Designing a minibinder against a bacterial DNA polymerase beta domain protein

A tyrosine stands out in a short loop of the target, its broad aromatic ring set among smaller neighbours: glycine, aspartate, threonine and proline. Nearby runs an extended stretch of chain that mixes greasy and polar side chains. The target is a region of a bacterial DNA polymerase beta domain protein, and the design is a minibinder of 68 residues.

Target sequence: MLHEKLLGSVKILSVDYDALINKLKEISFFIKEKNSKVIKIMLFGSFARGDYTPESDVDIMIIVKNSEKPFLFRADEFLDYFKEVPFDVNIIVYTKDEIEKMEKDNNIFIKEVLSYAVELG

Starting binder sequence: SRARRRRLFRAAKEEYLERTAPSPQVFMFEAVAEDAAVIVDVARELGIPYTIRPDESGEKWLVYLSSR

Here is the predicted structure of the unmutated complex.
């Protein structure tokens, strides 16, 4: 997924993209298996657009049927699933109803994300 | 020195060539200016796109190589 090497004083970082995507798909399948409320898991941001670097974050969107948690606390229960991922992982969780409303309202963020996002599970 | 630069050139070239397939092909080299110039020379010899910019401290350069 992420390779670091020192060549004297020169530091080299490289990304194995296919390995990262395969791992994220495995994690996503496991999340859906353990959490029946999860409808869809998508990759967005630079790794989905293709303009990532070795320093990029992994941006994950999770769509759930419903949630009893305030928006800012929803991601906490999903973070541990990504512990083996050697990038900083950002998770955002929306309900299906929230996504539908944002689309109906022509929300710029959600429209952009959905135009290129990669479904992981 | 010239010998050091030649060793760095060969090692960086070999590292790039070994890691090109099937990887998504973004390499970042962090180096002082004289070593960053050697990495640019590798990119030019191989005919690959590159971007170079200073790091946050301004003491080093970041050289991004594509494998396309």
């Amino acid at each position: 997924m992420l390779h670091e090497k020192l060549l004297g004083s020169v530091k080299i970082l490289s990304v194995d993209y296919d390995a990262l995507i395969n791992k994220l798909k495995e994690i996503s399948f496991f999340i859906k298996e353990k959490n029946s409320k999860v409808i869809k898991i998508m990759l967005f941001g630079s790794f989905a657009r293709g303009d990532y670097t070795p320093e990029s974050d992994v941006d994950i969107m999770i769509i759930v049927k419903n949630s009893e948690k305030p928006f800012l606390f929803r991601a906490d229960e999903f973070l541990d699933y990504f512990k083996e991922v050697p990038f900083d992982v950002n998770i955002i969780v929306y309900t299906k109803d929230e996504i539908e409303k944002m689309e109906k309202d022509n929300n710029i963020f959600i429209k952009e994300v959905l135009s290129y996002a990669v479904e992981l599970g | 020195s010239r010998a050091r630069r030649r060793r760095l050139f060969r090692a960086a070239k070999e590292e790039y060539l070994e890691r090109t397939a099937p990887s998504p092909q973004v390499f970042m080299f962090e180096a002082v200016a004289e070593d960053a110039a050697v990495i640019v020379d590798v990119a030019r010899e191989l005919g690959i796109p590159y971007t170079i910019r200073p790091d946050e401290s301004g003491e080093k350069w970041l050289v991004y190589l594509s494998s396309r």

Every structure and effect described here is a model's prediction, and none has been checked by experiment. Each mutant carries replacements in the binder, chosen by a script, and is compared with the template, meaning the best design so far.

The first mutant changes alanine 11 to tryptophan in the binder's first helix and proline 22 to tyrosine in a loop. The starting design has no reliable position on the target, so neither old residue has contacts to report. Predicted binding is about the same, and the template stays. Even with the added aromatic rings, the binder's placement remains uncertain.

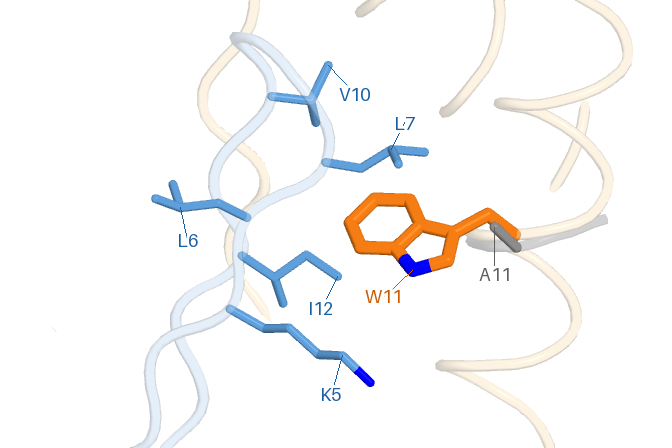
Alanine 11 to tryptophan, with the old side chain in gray, the new one in orange, and target residues Lys5, Leu6, Leu7, Val10 and Ile12 in blue. Throughout, dashed lines are the polar contacts of just the one model drawn; the text counts only contacts that most of the models share.

Changing alanine 11 to aspartate puts a negative charge at the same helix position. This too leaves predicted binding essentially unchanged and is not kept. Neither bulk nor charge here has given the binder a definite place to sit.

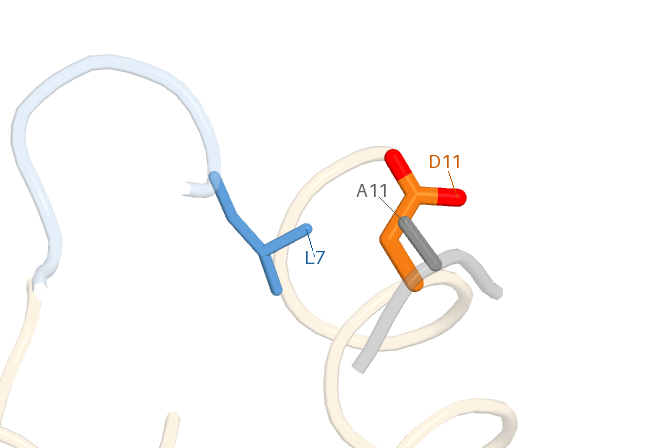
Alanine 11 to aspartate, beside target Leu7.

Next come methionine 28 to aspartate in the binder's first strand and arginine 53 to threonine in its second, neither with an established partner on the target. The pair is predicted to diminish binding and is dropped. The mutant has no dependable pose either, so contacts cannot explain the decline.

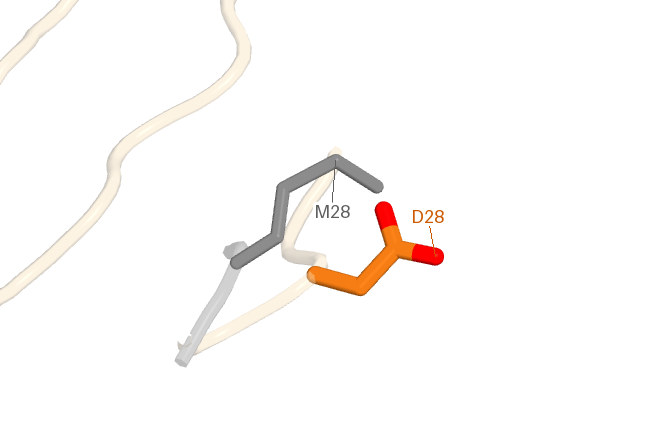
Methionine 28 to aspartate, with the old binder laid onto the new pose and no target residue close enough to draw.

Alanine 31 to glutamine swaps a small side chain in the first strand, also without known contacts, for a longer polar one. The model expects this to diminish binding, so Ala31 stays. With the placement still unresolved, the cause is unclear.

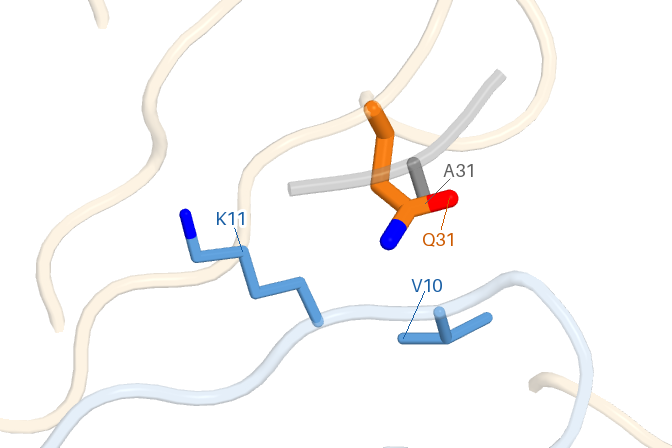
Alanine 31 to glutamine, near target Val10 and Lys11.

In the same strand of the still unplaced template, another mutant changes valine 26 to leucine and methionine 28 to asparagine. Together they are predicted to diminish binding, and both are discarded. Again there is no trustworthy interface from which to read a reason.

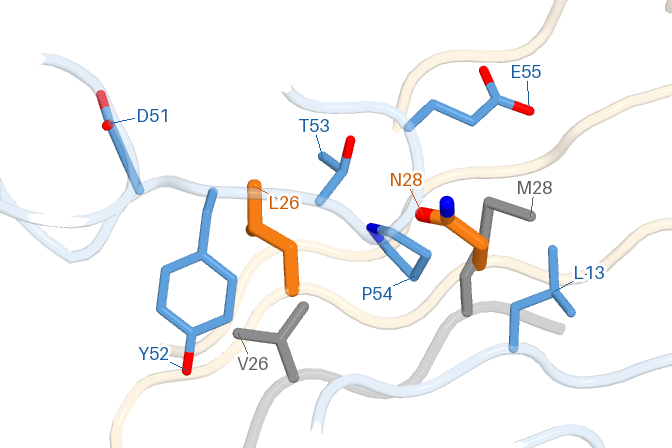
Methionine 28 to asparagine and valine 26 to leucine, with target Leu13 and the loop from Asp51 to Glu55.

Proline 22 to lysine and methionine 28 to leucine revisit a loop position and a strand position that have no defined contacts. This combination is predicted to boost binding, and it becomes the template.

The binder now takes a clear pose. Its Leu28 makes a backbone-to-backbone hydrogen bond with target Leu13, as neighbouring strands do in a sheet, and rests against target Leu13, Pro54 and Glu55. Binder Lys22 has no lasting contact. Leucine plausibly suits the carbon-rich surface between the target's strand and loop, but removing proline could also free the binder's loop to adjust, so neither replacement can take the credit alone.

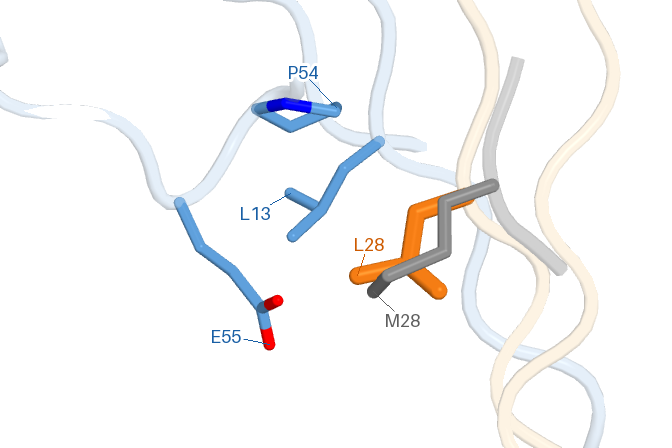
Methionine 28 to leucine, with target Leu13, Pro54 and Glu55.

The next mutant pairs leucine 8 to isoleucine with phenylalanine 29 to tyrosine. In the template, Leu8 touches target Val10, and Phe29 lies against target Val10 and Ile12. These modest chemical changes are predicted to diminish binding sharply, and they are not kept. The clear pose disappears. A hydroxyl may be unwelcome on this greasy patch, or isoleucine's branching near the backbone may suit the helix less well.

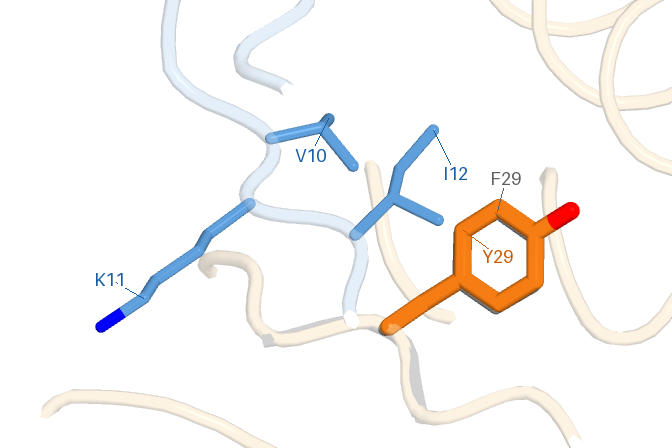
Phenylalanine 29 to tyrosine, with target Val10, Lys11 and Ile12.

Phenylalanine 27 to tyrosine comes with leucine 28 to methionine. Binder Phe27 leans on target Ile12 and Ser14, while Leu28 spans target Leu13, Pro54 and Glu55. Predicted binding hardly moves, and the template stands.

Tyr27 keeps the contact with target Ser14 but not Ile12, and Met28 reproduces leucine's contacts. Elsewhere, binder Glu15 reaches target Ile12 and binder Arg4 hydrogen bonds to target Ser9, but contacts with target His3 and Asp16 go, and binder Arg19 nears the like charge of target Lys5. Gains and losses may cancel. Methionine appears workable at position 28 in this setting.

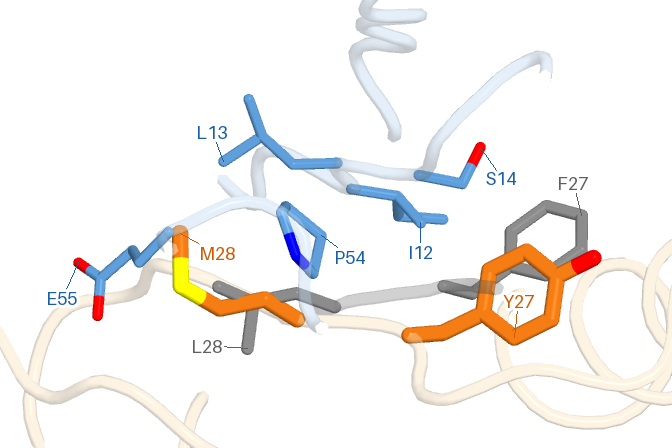
Leucine 28 to methionine and phenylalanine 27 to tyrosine, with target Ile12, Leu13, Ser14, Pro54 and Glu55.

On its own, phenylalanine 27 to valine removes the ring that lies on target Ile12 and Ser14. The replacement is predicted to boost binding greatly, and this mutant is the new template.

Val27 only grazes the target, but its neighbours settle differently. Binder Glu15 and Arg19 now press on target Ile12, and binder Gln25 hydrogen bonds to the backbone of target Val15, while earlier contacts with target His3 and Asp16 are lost. A likely reading is that the small, strand-friendly valine leaves room for the binder's helix to close onto the target.

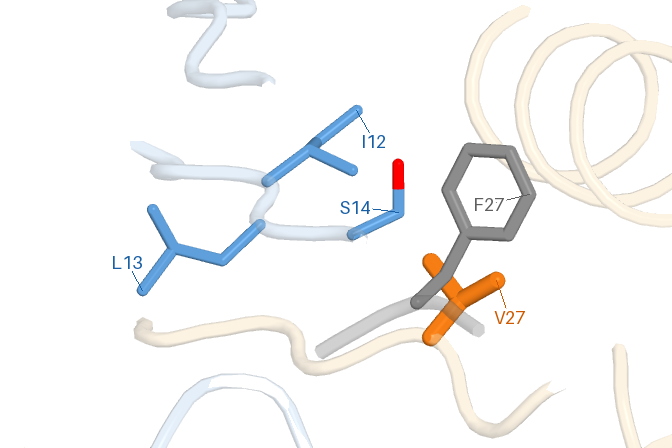
Phenylalanine 27 to valine, with target Ile12, Leu13 and Ser14.

Tyrosine 16 to phenylalanine and glutamate 18 to arginine alter helix residues that make no consistent contact with the target. The model predicts that they boost binding, and both are carried forward. Neither new residue holds on to the target, although binder Val27 now settles against target Ser14 and binder Arg68 hydrogen bonds to the backbone of target Gly50. The effect seems indirect, perhaps through the seating of the helix, and cannot be assigned to either replacement.

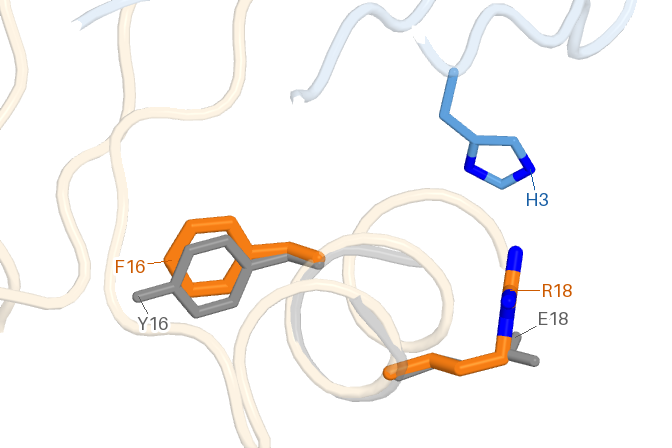
Glutamate 18 to arginine and tyrosine 16 to phenylalanine, with target His3.

Back on the strand, valine 27 to tryptophan is combined with leucine 28 to methionine. Val27 touches target Ser14, and Leu28 sits on target Leu13, Pro54 and Glu55. Binding is predicted to diminish steeply, so the template is unchanged. The binder can no longer be placed with confidence. Since methionine is tolerated in an earlier mutant, crowding by the large tryptophan is the likelier cause, though it is not tested alone.

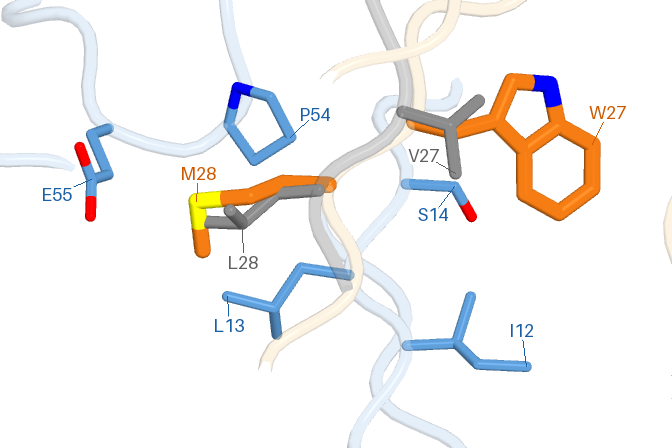
Leucine 28 to methionine and valine 27 to tryptophan, with target Ile12, Leu13, Ser14, Pro54 and Glu55.

Another mutant joins arginine 19 to proline with leucine 28 to methionine. Leu28 has its usual partners, while binder Arg19 lies across target Ile12 and Ser14 and hydrogen bonds to Ser14 and the backbone of His3. This pair is predicted to diminish binding by a wide margin and is set aside.

Met28 keeps leucine's contacts, but Pro19 has no stable hold on the target. Binder Ala11, Glu15 and Val27 also lose contacts, despite some new ones from Glu15 and the loop. Proline probably does the damage, as it removes arginine's reach and tends to disrupt helices.

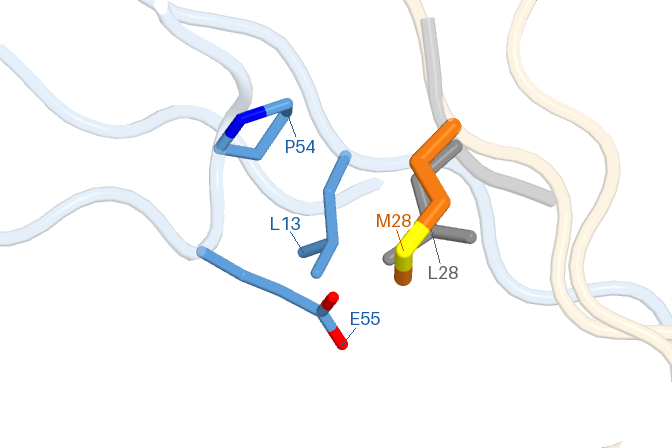
Leucine 28 to methionine, with target Leu13, Pro54 and Glu55.

Arginine 18 to alanine accompanies valine 27 to phenylalanine. Arg18 has no regular partner on the target, and Val27 meets target Ser14. The computed effect is to diminish binding strongly, and neither is retained. Phe27 regains target Ile12 and Ser14, and the binder adds contacts with target Tyr52 and Thr53. However, binder Leu8, Glu15 and Arg19 lose their respective contacts with target Leu7, Ile12 and His3. This supports the idea that a ring at position 27 obstructs the helix, although losing Arg18 may contribute.

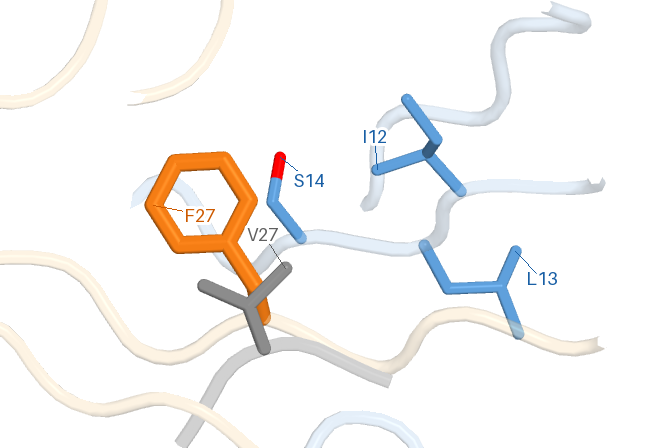
Valine 27 to phenylalanine, with target Ile12, Leu13 and Ser14.

Leucine 8 to lysine and phenylalanine 29 to asparagine make both positions polar. In this template Leu8 covers target Leu7 and Val10, and Phe29 covers target Val10 and Ile12. The replacements are predicted to diminish binding severely and are dropped. Lys8 finds no steady partner, Asn29 only brushes the target's strand, and binder Ala11 leaves target Leu7. The likely cost is the breakup of a hydrophobic cluster shared by the two proteins.

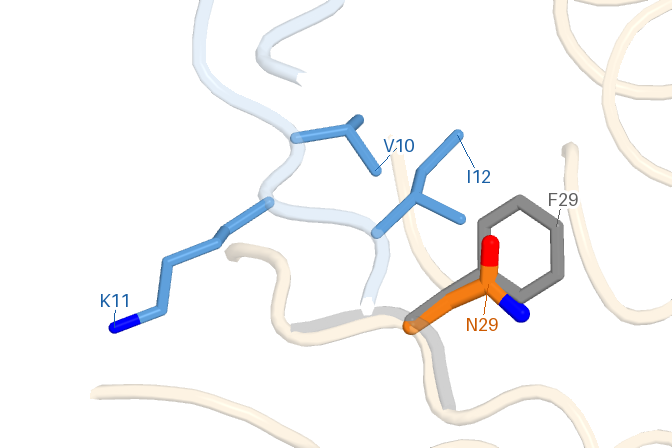
Phenylalanine 29 to asparagine, with target Val10, Lys11 and Ile12.

Valine 26 to alanine and leucine 28 to valine shorten side chains facing the target's loop. Val26 rests on target Thr53, and Leu28 on target Leu13, Pro54 and Glu55. Trimming them is expected to diminish binding, and the template stays. Ala26 scarcely reaches the loop. Val28 keeps the backbone hydrogen bond to target Leu13 but packs only against Pro54, which suggests that this face of the strand needs enough bulk to fill the gap.

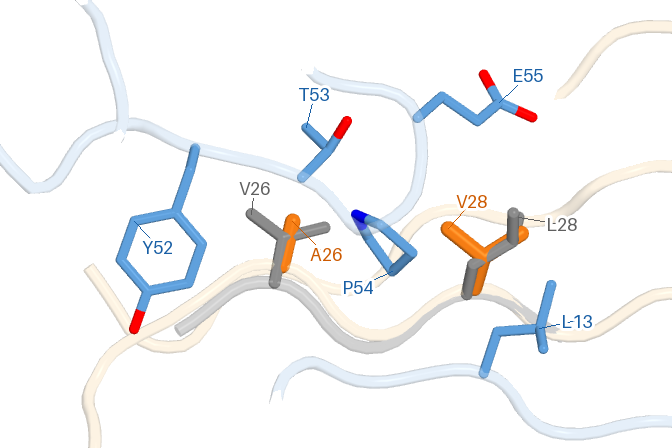
Leucine 28 to valine and valine 26 to alanine, with target Leu13 and the loop from Tyr52 to Glu55.

Glutamine 25 to isoleucine is paired with glutamate 30 to aspartate. Gln25 hydrogen bonds to the backbone of target Val15 and lies against Tyr52, the tyrosine of the target's loop. Glu30 makes both a backbone hydrogen bond and a salt bridge with target Lys11. Predicted binding diminishes greatly, and the mutant is discarded. No reliable pose remains. Isoleucine's side chain cannot hydrogen bond and aspartate has a shorter reach, so either end of the binder's strand may have come loose.

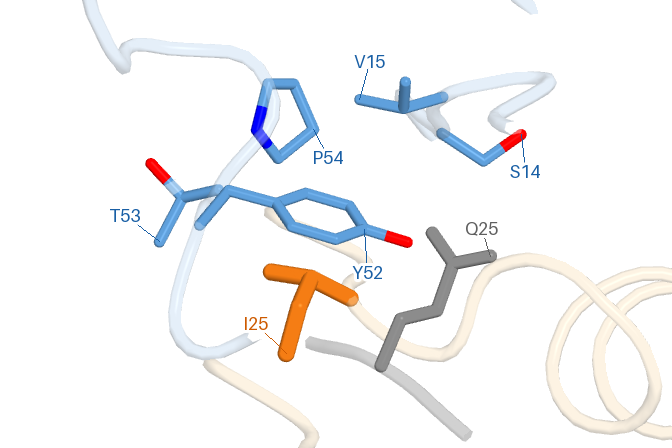
Glutamine 25 to isoleucine, with target Ser14, Val15, Tyr52, Thr53 and Pro54.

Leucine 28 to phenylalanine and phenylalanine 29 to glycine in effect move a ring one place along the strand. Leu28 contacts target Leu13, Pro54 and Glu55, and Phe29 contacts target Val10 and Ile12. The move is predicted to diminish binding heavily and is not adopted. The binder's placement becomes uncertain. Glycine offers no side chain for packing and may loosen the strand, while the new ring may crowd the target's loop.

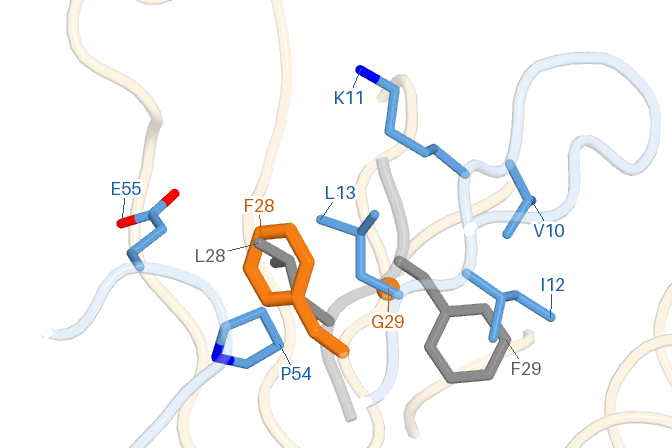
Leucine 28 to phenylalanine and phenylalanine 29 to glycine, with target Val10 through Leu13, Pro54 and Glu55.

The best design overall carries tyrosine 16 to phenylalanine, glutamate 18 to arginine, proline 22 to lysine, phenylalanine 27 to valine and methionine 28 to leucine. It is predicted to bind far better than the start, with a confidently modelled interface.

Final binder sequence: SRARRRRLFRAAKEEFLRRTAKSPQVVLFEAVAEDAAVIVDVARELGIPYTIRPDESGEKWLVYLSSR

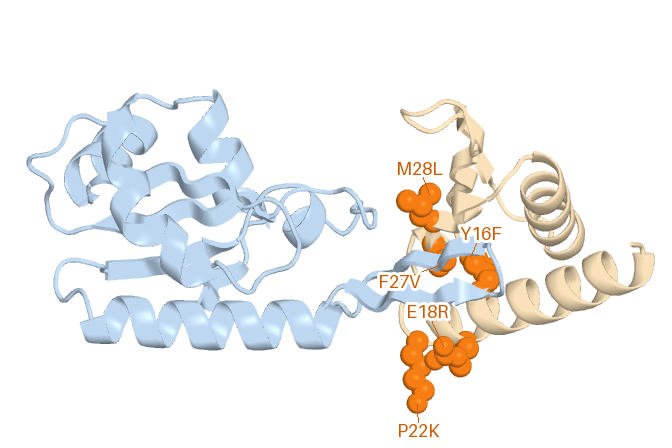
The whole final complex, with the target in pale blue, the binder in pale orange and the side chains that differ from the start as orange spheres.

For this target, the predictions favor a binder strand that pairs with the target's own, with backbone hydrogen bonds from binder positions 28 and 30 to target Leu13 and Lys11. Toward the target's loop, they favor valine at binder position 26 and a medium hydrophobic side chain at 28, leucine or possibly methionine. On the other face, binder Phe29 and Leu8 cover the greasy patch of target Leu7, Val10 and Ile12. Position 27 does best with a small residue such as valine, apparently letting binder Glu15 and Arg19 reach the target's strand.

Polar contacts surround this core. Binder Gln25 and Arg19 hydrogen bond to the target's backbone, and binder Glu15, Glu30 and Arg53 form salt bridges with target Lys5, Lys11 and Glu55, respectively. The clearest thing to avoid is a bulky ring at position 27. From paired replacements, the predictions also argue against proline at 19, polar residues at 8 and 29, glycine at 29, shorter side chains at 26 and 28, and giving up the long polar side chains at 25 and 30.